# Antibody variants against a BrnT family toxin

The target is a BrnT family toxin from Hyphomicrobiales.

Target sequence: MEFEWDEAKRAEIYAKRGVDLLEAALIFENDVLEKEDTREHYGENRIIALGMVDGEVYIVVYTKRGGIYRLITAWKGGRRDREKYEKRKP

Starting antibody Fv, numbered sequentially along each chain: VH: QITLKESGPTLVKPTQTLTLTCSFSGFTLTFRFVGVGWIRQPPGKALEWLALITSSDEKLHTTSLKTRLTISKDTSKNQVVLTMTNMDPVDTATYYCARFLHFKLQGPAFFDIWGQGTTVTVSS VL: ELVLTQPPSVSAAPGQKVTISCSGSSSKVGGLSISWYQQLPGTAPKLLIYDTSVRASGIPDRFSGSKSGTSATLGITGLQTGDEADYYCGTYDPSSKEFVFGGGTELTVL

Co-folded model of the target and the binder:
């Protein structure tokens, strides 16, 4: 698994949300909940992933391009997201 | 929760070979951007990187100790092993293993989670 | 071979600000990503900052990192007695395929 991203977008997300795309991408080391992002219909298909890194819940939006995960945006999940993730326990 | 723990002898004699095992949990060595490295710290001195191994079995060693160091992994046991030959009293140090993250060649590379360390004394 | 140089020690009173510098070989370090580690007395190092300026998870925003030219800087504001520790910078040099730590800086909070 390889990642790519836009550095300007990464910096913007960090400045506005305190979330680094690369830290959020660590959710893929464990189980994630995924669904297709239907919010935009013009362009490439986006996937919304919900996962956890060291007790923090993250939501990551990405696309797949030839075996590469292109990271688009991320944010920390709220209480409802954490409950959804935890209910999918082993 | 991600953890790493060092194990091995705490006392070795000069000229002996030291073998240290890093046992980790909460991650596996399956992603290309993940590795495990070894760092030592002599008493009262600075951190010194020794070696690291990646999920793709790339092995890197500090140049000054390259002929003395061997690093290997057992992905099924979540273990990384460091071997250091011809130990000397100057090699007395606390030895740490730590998770290495390197997302791309010209991108961030750092040790994000560290073990507690194990102190090895080399004494005649 | 890349060498990272840090001041051996710095000190300041509680509530004040300090900076810790990390200087390397001139042109090479300018293109490298810097990480910072805190080592409290008797404990293992802990990641504070990676990629020069990004705080690790759980690190308060009074810790900051920046880089200018061939020098990186760790800034700590609102100093607390619990910040008394050794601080290390580190970087991976892809040309030599080595990870390098700085010599460390002892922070004393008086």
């Amino acid at each position: 698994m390889e990642f790519e991203w836009d550095e300007a977008k990464r910096a913007e997300i960090y400045a506005k949300r305190g979330v680094d795309l690369l830290e959020a991408a660590l959710i893929f080391e464990n189980d994630v909940l995924e669904k297709e992002d239907t919010r935009e219909h013009y362009g490439e298909n986006r996937i919304i992933a919900l996962g956890m890194v060291d007790g923090e819940v993250y939501i990551v939006v990405y696309t797949k391009r030839g075996g590469i995960y292109r990271l688009i945006t991320a944010w920390k999940g709220g209480r409802r997201d954490r409950e959804k993730y935890e209910k999918r326990k082993p | 929760q991600i953890t790493l723990k060092e194990s091995g002898p705490t006392l070795v004699k000069p000229t002996q070979t030291l073998t240290l095992t890093c046992s980790f949990s909460g991650f596996t060595l399956t992603f290309r951007f993940v590795g495990v490295g070894w760092i030592r710290q002599p008493p009262g001195k600075a951190l010194e990187w020794l070696a690291l191994i990646t999920s793709s079995d790339e092995k890197l060693h500090t140049t000054s100790l390259k002929t003395r160091l061997t690093i290997s992994k057992d992905t099924s046991k979540n273990q990384v092993v460091l071997t250091m030959t011809n130990m000397d009293p100057v090699d007395t140090a606390t030895y740490y293993c730590a998770r290495f993250l390197h997302f791309k060649l010209q991108g961030p590379a750092f040790f994000d989670i560290w073990g507690q360390g194990t102190t090895v004394t080399v004494s005649s | 071979e890349l060498v990272l140089t840090q001041p051996p020690s710095v000190s300041a009173a509680p509530g004040q600000k300090v900076t810790i510098s990390c200087s390397g070989s001139s042109s090479k370090v300018g293109g490298l990503s810097i990480s910072w580690y805190q080592q409290l007395p008797g404990t293992a190092p802990k990641l504070l900052i990676y990629d020069t300026s990004v705080r690790a998870s759980g690190i308060p925003d009074r810790f900051s990192g920046s880089k200018s030219g061939t020098s990186a800087t760790l800034g700590i504001t609102g100093l607390q007695t619990g910040d008394e520790a050794d601080y290390y910078c580190g970087t991976y040099d892809p040309s030599s395929k080595e990870f390098v730590f700085g010599g460390g800086t002892e922070l004393t909070v008086l």

All structures and binding outcomes here are computed predictions, not experimental observations.

## 1. VH p.Phe31Lys

In the starting design, our first incumbent, VH Phe31 of CDR-H1 rests against target Met1, Phe28 and Glu29. The predicted call on p.Phe31Lys: worse. No reliable pose emerges, but lysine probably suits this largely hydrophobic patch less than a ring does.

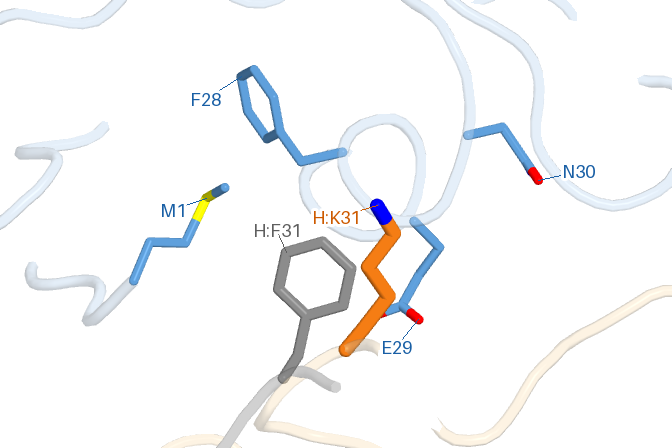
VH p.Phe31Lys, old side chain gray and new orange, with target Met1, Phe28, Glu29 and Asn30 in blue. Each close-up shows one of several predicted models, with close polar atoms joined by dashes; the text follows the consensus of the predictions, so the two can differ.

## 2. VH p.Arg32Tyr and VL p.Asp51Pro

VH Arg32 forms a salt bridge with target Glu2, as VL Asp51 does with target Arg10. After both changes, predicted affinity is far lower. The pose is uncertain. Lost charge pairing or a proline distorting CDR-L2 could be responsible, and neither change can be singled out.

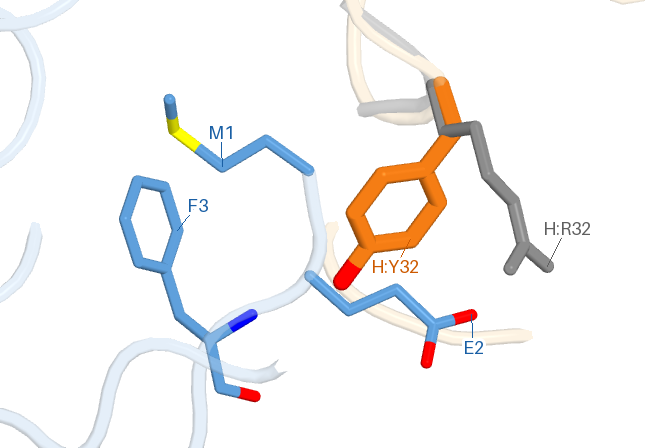
VH p.Arg32Tyr, laid onto the earlier design's pose, with target Met1, Glu2 and Phe3.

## 3. VH p.Arg32Ser and VH p.Pro108Ile

VH Arg32 pairs with target Glu2, while VH Pro108 in CDR-H3 touches target Leu22. Relative to the incumbent, these changes make a better predicted binder, and both are carried forward.

Ser32 hydrogen-bonds to the backbone of target Met1, and Ile108 keeps the Leu22 contact, now joined by VH Phe110. VH Gln106 reaches target Phe3 and Trp5, although VH Phe103 leaves target Leu26 and VH Lys104 leaves Trp5. Better hydrophobic packing may outweigh the lost salt bridge, but the credit belongs to the pair.

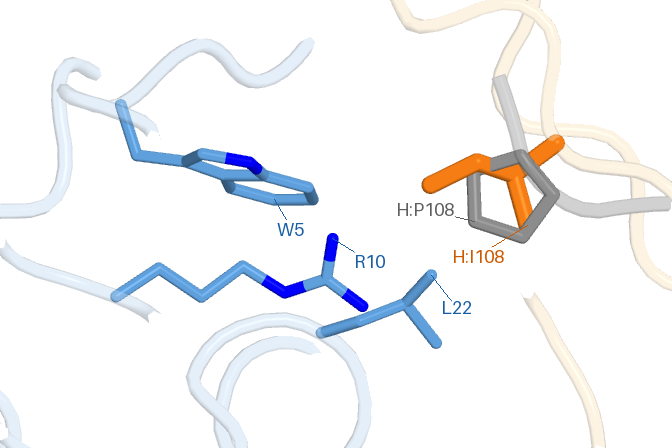
VH p.Pro108Ile with target Trp5, Arg10 and Leu22.

## 4. VL p.Asp51Gln

VL Asp51 pairs with target Arg10 but also lies near the like-charged target Glu7. Versus the incumbent, this variant is predicted to bind about equally well, so Asp51 stays. Gln51 hydrogen-bonds to both residues; giving up an attraction and relieving a repulsion may roughly cancel.

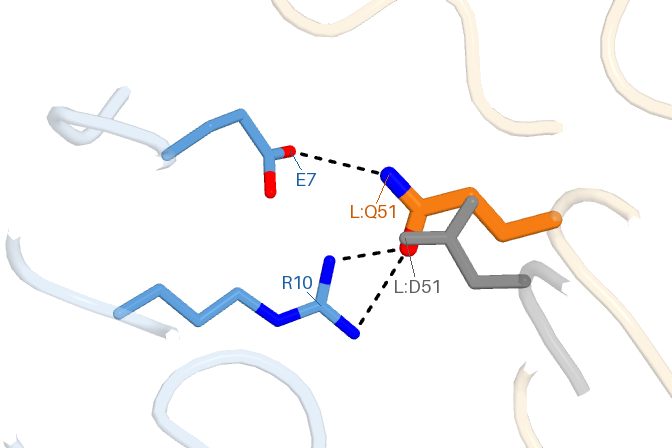
VL p.Asp51Gln with target Glu7 and Arg10.

## 5. VH p.Phe110Tyr and VL p.Val54Glu

VH Phe110 contacts target Leu22, and VL Val54 contacts target Tyr14 and Asp20. Checked in silico, the pair looks like a large downgrade. There is no dependable pose. Glutamate might repel Asp20, or the added hydroxyl might be costly to bury beside Leu22.

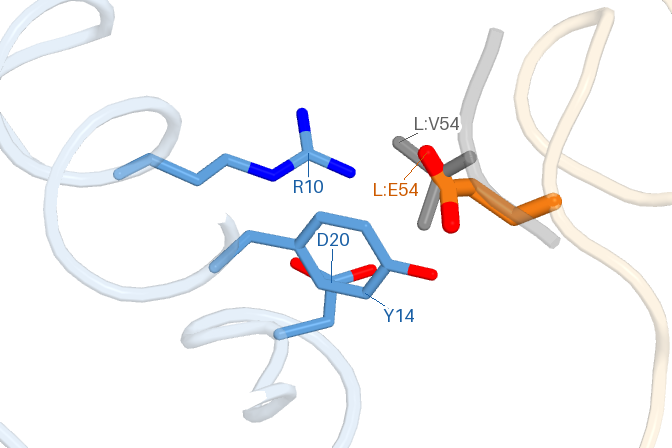
VL p.Val54Glu with target Arg10, Tyr14 and Asp20.

## 6. VL p.Val54Tyr

VL Val54 offers target Tyr14 and Asp20 a small hydrophobic side chain. Applied to the incumbent, p.Val54Tyr strongly favors predicted binding and is carried forward.

Tyr54 keeps both contacts and extends to target Arg10. Its broad ring probably covers surface that valine cannot reach. Elsewhere, VH Leu105 gains target Phe3 and Glu4, while VL Arg55 loses its backbone hydrogen bond to Tyr14.

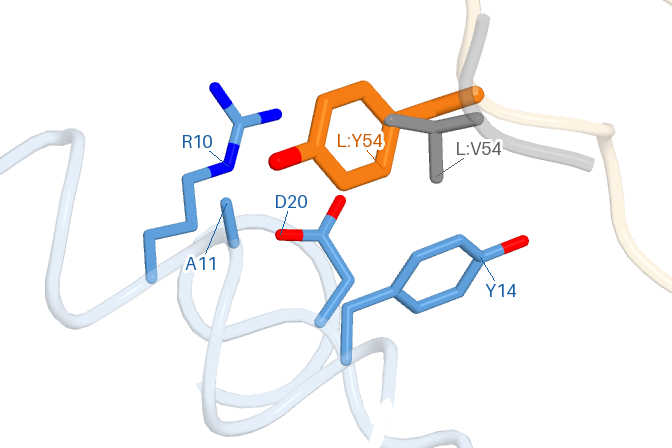
VL p.Val54Tyr with target Arg10, Ala11, Tyr14 and Asp20.

## 7. VH p.Phe31Tyr

VH Phe31 still lies against target Met1, Phe28 and Glu29. The computed call on adding a hydroxyl: worse. Tyr31 retains Met1 and Glu29 but loses Phe28. Together with the lysine result, this suggests that the patch prefers a nonpolar side chain.

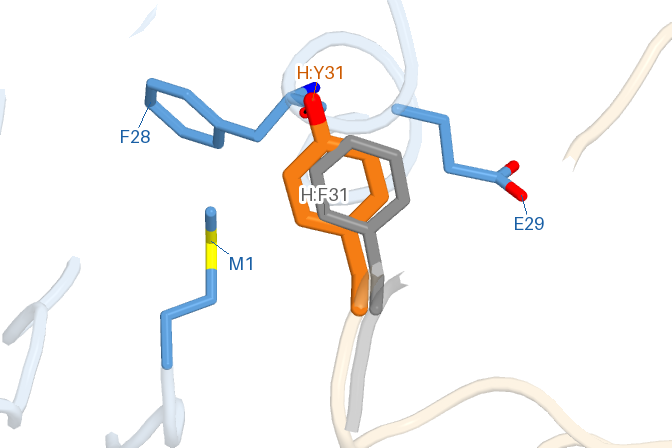
VH p.Phe31Tyr with target Met1, Phe28 and Glu29.

## 8. VL p.Gly30Ala and VL p.Gly31Arg

Neither CDR-L1 glycine makes lasting contact with the target. After both changes, predicted affinity is about the same, and the incumbent stays. The new side chains do not engage the target either, which probably explains the tolerance.

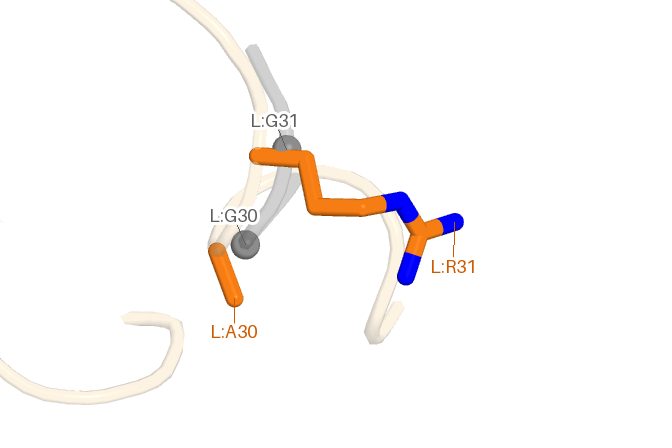
VL p.Gly30Ala and p.Gly31Arg, with no target residue close enough to draw.

## 9. VH p.Phe103Ala and VH p.Ile108Arg

VH Phe103 nestles among target Phe3, Trp5 and Leu22, and VH Ile108 also meets Leu22. Relative to the incumbent, the changes make a far poorer predicted binder.

The pose shifts. Ala103 only grazes target Glu7, while Arg108 forms a salt bridge with it but approaches the positive target Arg10. The new charge pair apparently cannot replace the lost hydrophobic packing.

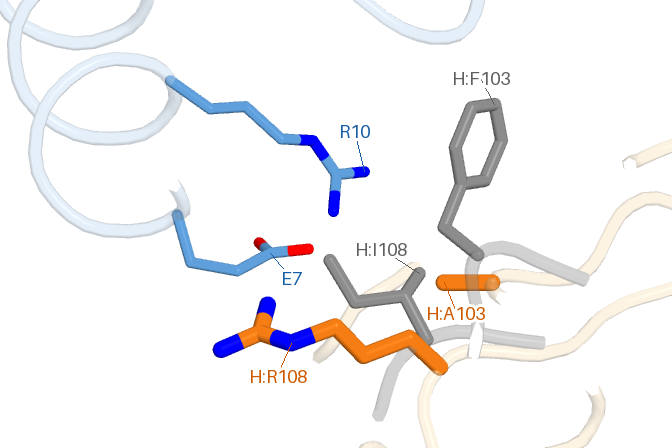
VH p.Phe103Ala and p.Ile108Arg with target Glu7 and Arg10, the old binder laid onto the new pose.

## 10. VH p.Arg99Asn

VH Arg99 in CDR-H3 forms a salt bridge with target Glu29. Versus the incumbent, this variant is expected to be the weaker binder. Asn99 hardly reaches Glu29, suggesting that arginine's length and positive charge matter here.

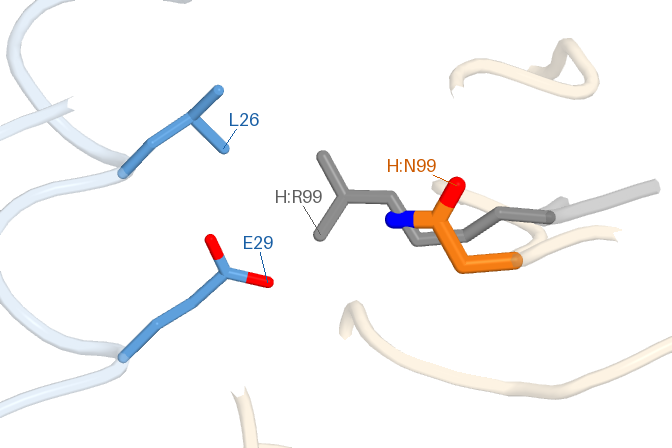
VH p.Arg99Asn with target Leu26 and Glu29.

## 11. VH p.Val34Tyr

VH Val34 in CDR-H1 touches target Glu29. Checked computationally, p.Val34Tyr looks like a downgrade. Tyr34 adds a hydrogen bond to Glu29, but VH Leu105 loses target Phe3, Glu4 and Ile68. The extra bulk may disturb CDR-H3 packing, costing more than the bond provides.

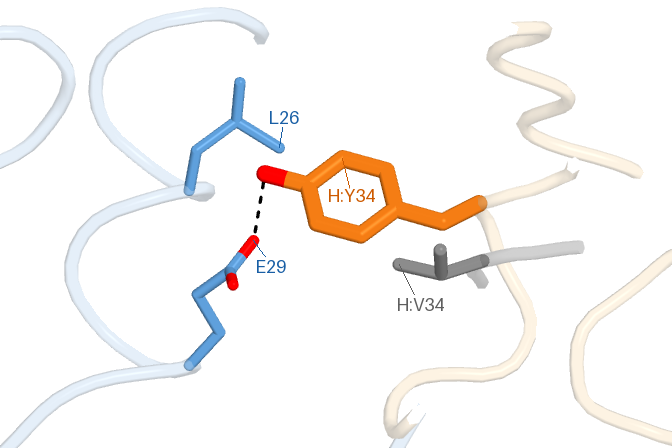
VH p.Val34Tyr with target Leu26 and Glu29.

## 12. VH p.Lys104Asn

VH Lys104 only brushes target Glu2. Applied to the incumbent, p.Lys104Asn disfavors modelled binding. Asn104 has no persistent contact, and neighboring VH Leu105 and Gln106 both lose target Glu4. Lysine may support the loop's shape or attract this acidic strand from a distance.

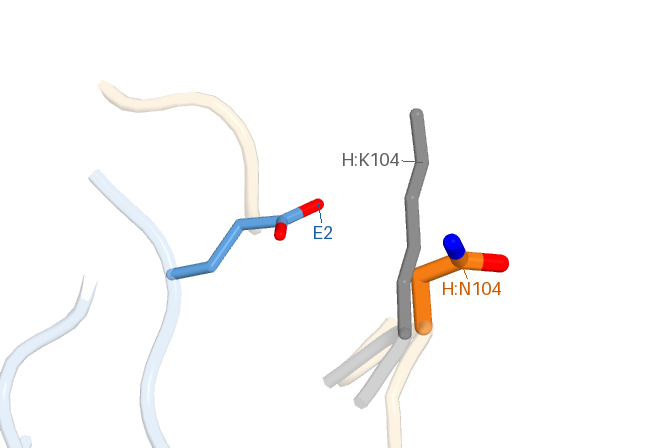
VH p.Lys104Asn with target Glu2.

## 13. VH p.Phe33Val and VH p.Gln106Phe

VH Phe33 contacts target Met1, Phe3, Leu26 and Glu29; VH Gln106 lies along target Glu4 and Trp5. The predicted call: no real difference, so neither change is kept.

Val33 retains only Phe3, but VH Phe31 spreads onto Phe3 and Leu26. Phe106 adds target Glu7, while VH Leu105 loses Phe3 and Glu4. Gains and losses plausibly balance.

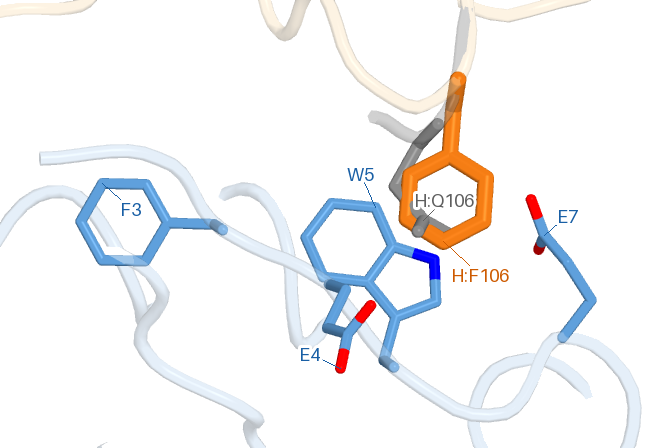
VH p.Gln106Phe with target Phe3, Glu4, Trp5 and Glu7.

## 14. VL p.Arg55Met

VL Arg55 makes glancing contact with target Tyr14. After p.Arg55Met, computed affinity is essentially unchanged, and arginine stays. Met55 is just as marginal, so the charge here probably contributes little.

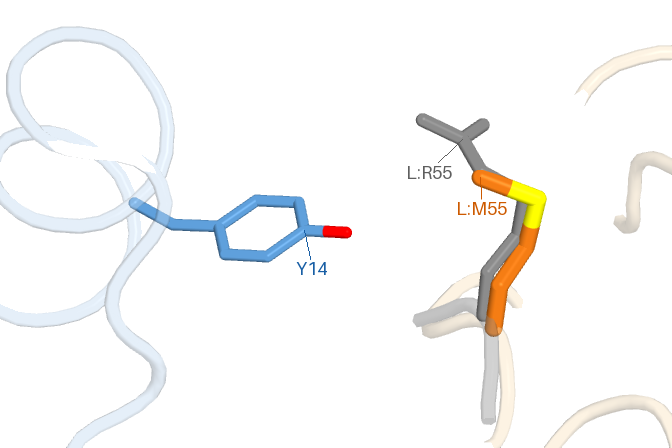
VL p.Arg55Met with target Tyr14.

## 15. VH p.Ser32Asp and VL p.Tyr54Phe

VH Ser32 hydrogen-bonds to the target Met1 backbone, and VL Tyr54 covers target Arg10, Tyr14 and Asp20. Relative to the incumbent, the changes make a roughly equivalent predicted binder and are not kept. Asp32 loses the hydrogen bond, while Phe54 preserves tyrosine's contacts, suggesting that the ring matters more than its hydroxyl.

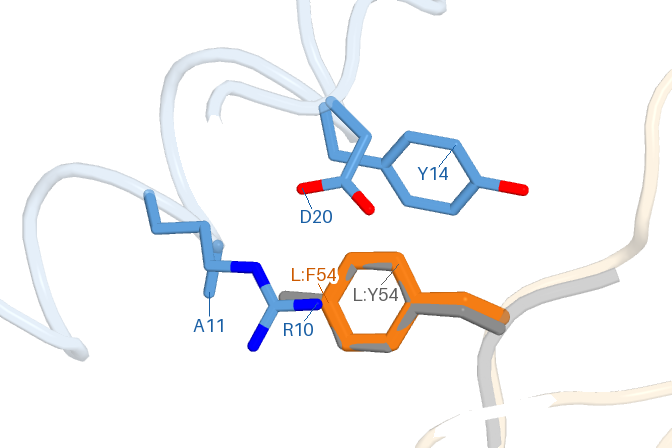
VL p.Tyr54Phe with target Arg10, Ala11, Tyr14 and Asp20.

## 16. VH p.Phe27Tyr and VH p.Phe103Leu

VH Phe27 skims target Glu29, and VH Phe103 sits among target Phe3, Trp5 and Leu22. Versus the incumbent, this variant is predicted to be much the weaker binder.

Both new residues keep the same partners, so local contacts do not explain the drop. VH Leu105 loses target Phe3 and Glu4, hinting at a poorer overall fit that either change could cause.

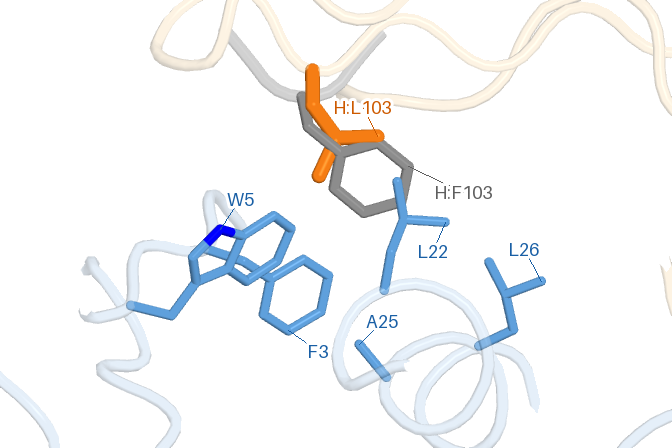
VH p.Phe103Leu with target Phe3, Trp5, Leu22, Ala25 and Leu26.

## 17. VH p.Phe33Val and VH p.Asp112Gln

VH Phe33 touches target Met1, Phe3, Leu26 and Glu29, whereas VH Asp112 in CDR-H3 has no stable target contact. Checked in silico, the pair looks like an upgrade and is kept.

Val33 again retains only Phe3 as VH Phe31 extends to Phe3 and Leu26, and Gln112 just reaches Leu26. Unlike in variant 13, VH Leu105 keeps its contacts. Removing a negative charge may also help against this acidic surface, but neither change is tested alone.

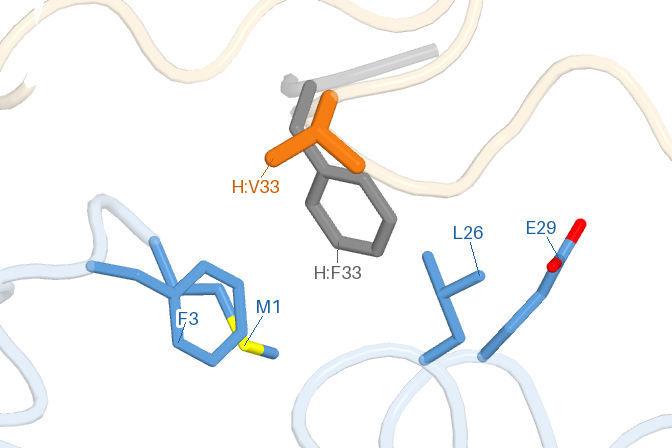
VH p.Phe33Val with target Met1, Phe3, Leu26 and Glu29.

## What this target wants from a binder

Variant 17 is the overall best, predicted to bind far better than the start. It carries VH p.Arg32Ser, p.Phe33Val, p.Pro108Ile and p.Asp112Gln, plus VL p.Val54Tyr.

Final sequence: VH: QITLKESGPTLVKPTQTLTLTCSFSGFTLTFSVVGVGWIRQPPGKALEWLALITSSDEKLHTTSLKTRLTISKDTSKNQVVLTMTNMDPVDTATYYCARFLHFKLQGIAFFQIWGQGTTVTVSS VL: ELVLTQPPSVSAAPGQKVTISCSGSSSKVGGLSISWYQQLPGTAPKLLIYDTSYRASGIPDRFSGSKSGTSATLGITGLQTGDEADYYCGTYDPSSKEFVFGGGTELTVL

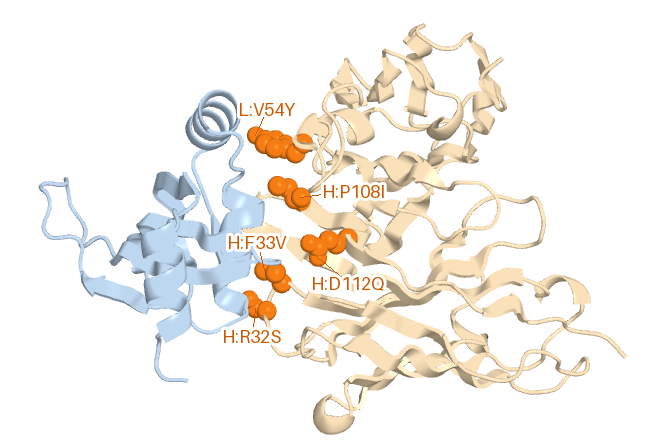
The whole final complex, target pale blue and binder pale orange, with side chains that differ from the start as orange spheres.

The predictions favor a hydrophobic center. VH Phe31 covers target Met1, Phe3, Leu26 and Phe28, and VH Phe103 meets target Phe3, Trp5 and Leu22. VH Ile108 and Phe110 join it at Leu22, while VH Leu105 lies along the target's N-terminal strand. At VL position 54, they favor an aromatic ring against target Arg10, Tyr14 and Asp20, the clearest gain from a single change.

Around this center, they favor a long positive side chain at VH 99 for target Glu29, lysine at VH 104, and aspartate or glutamine at VL 51 for target Arg10. Small residues are accommodated at VH 32 and 33, and VL 30, 31 and 55 tolerate the changes tried. The predictions argue against polarity at VH 31, bulk at VH 34 and, on the evidence of paired changes only, a smaller side chain at VH 103 or a charge at VH 108 or VL 54.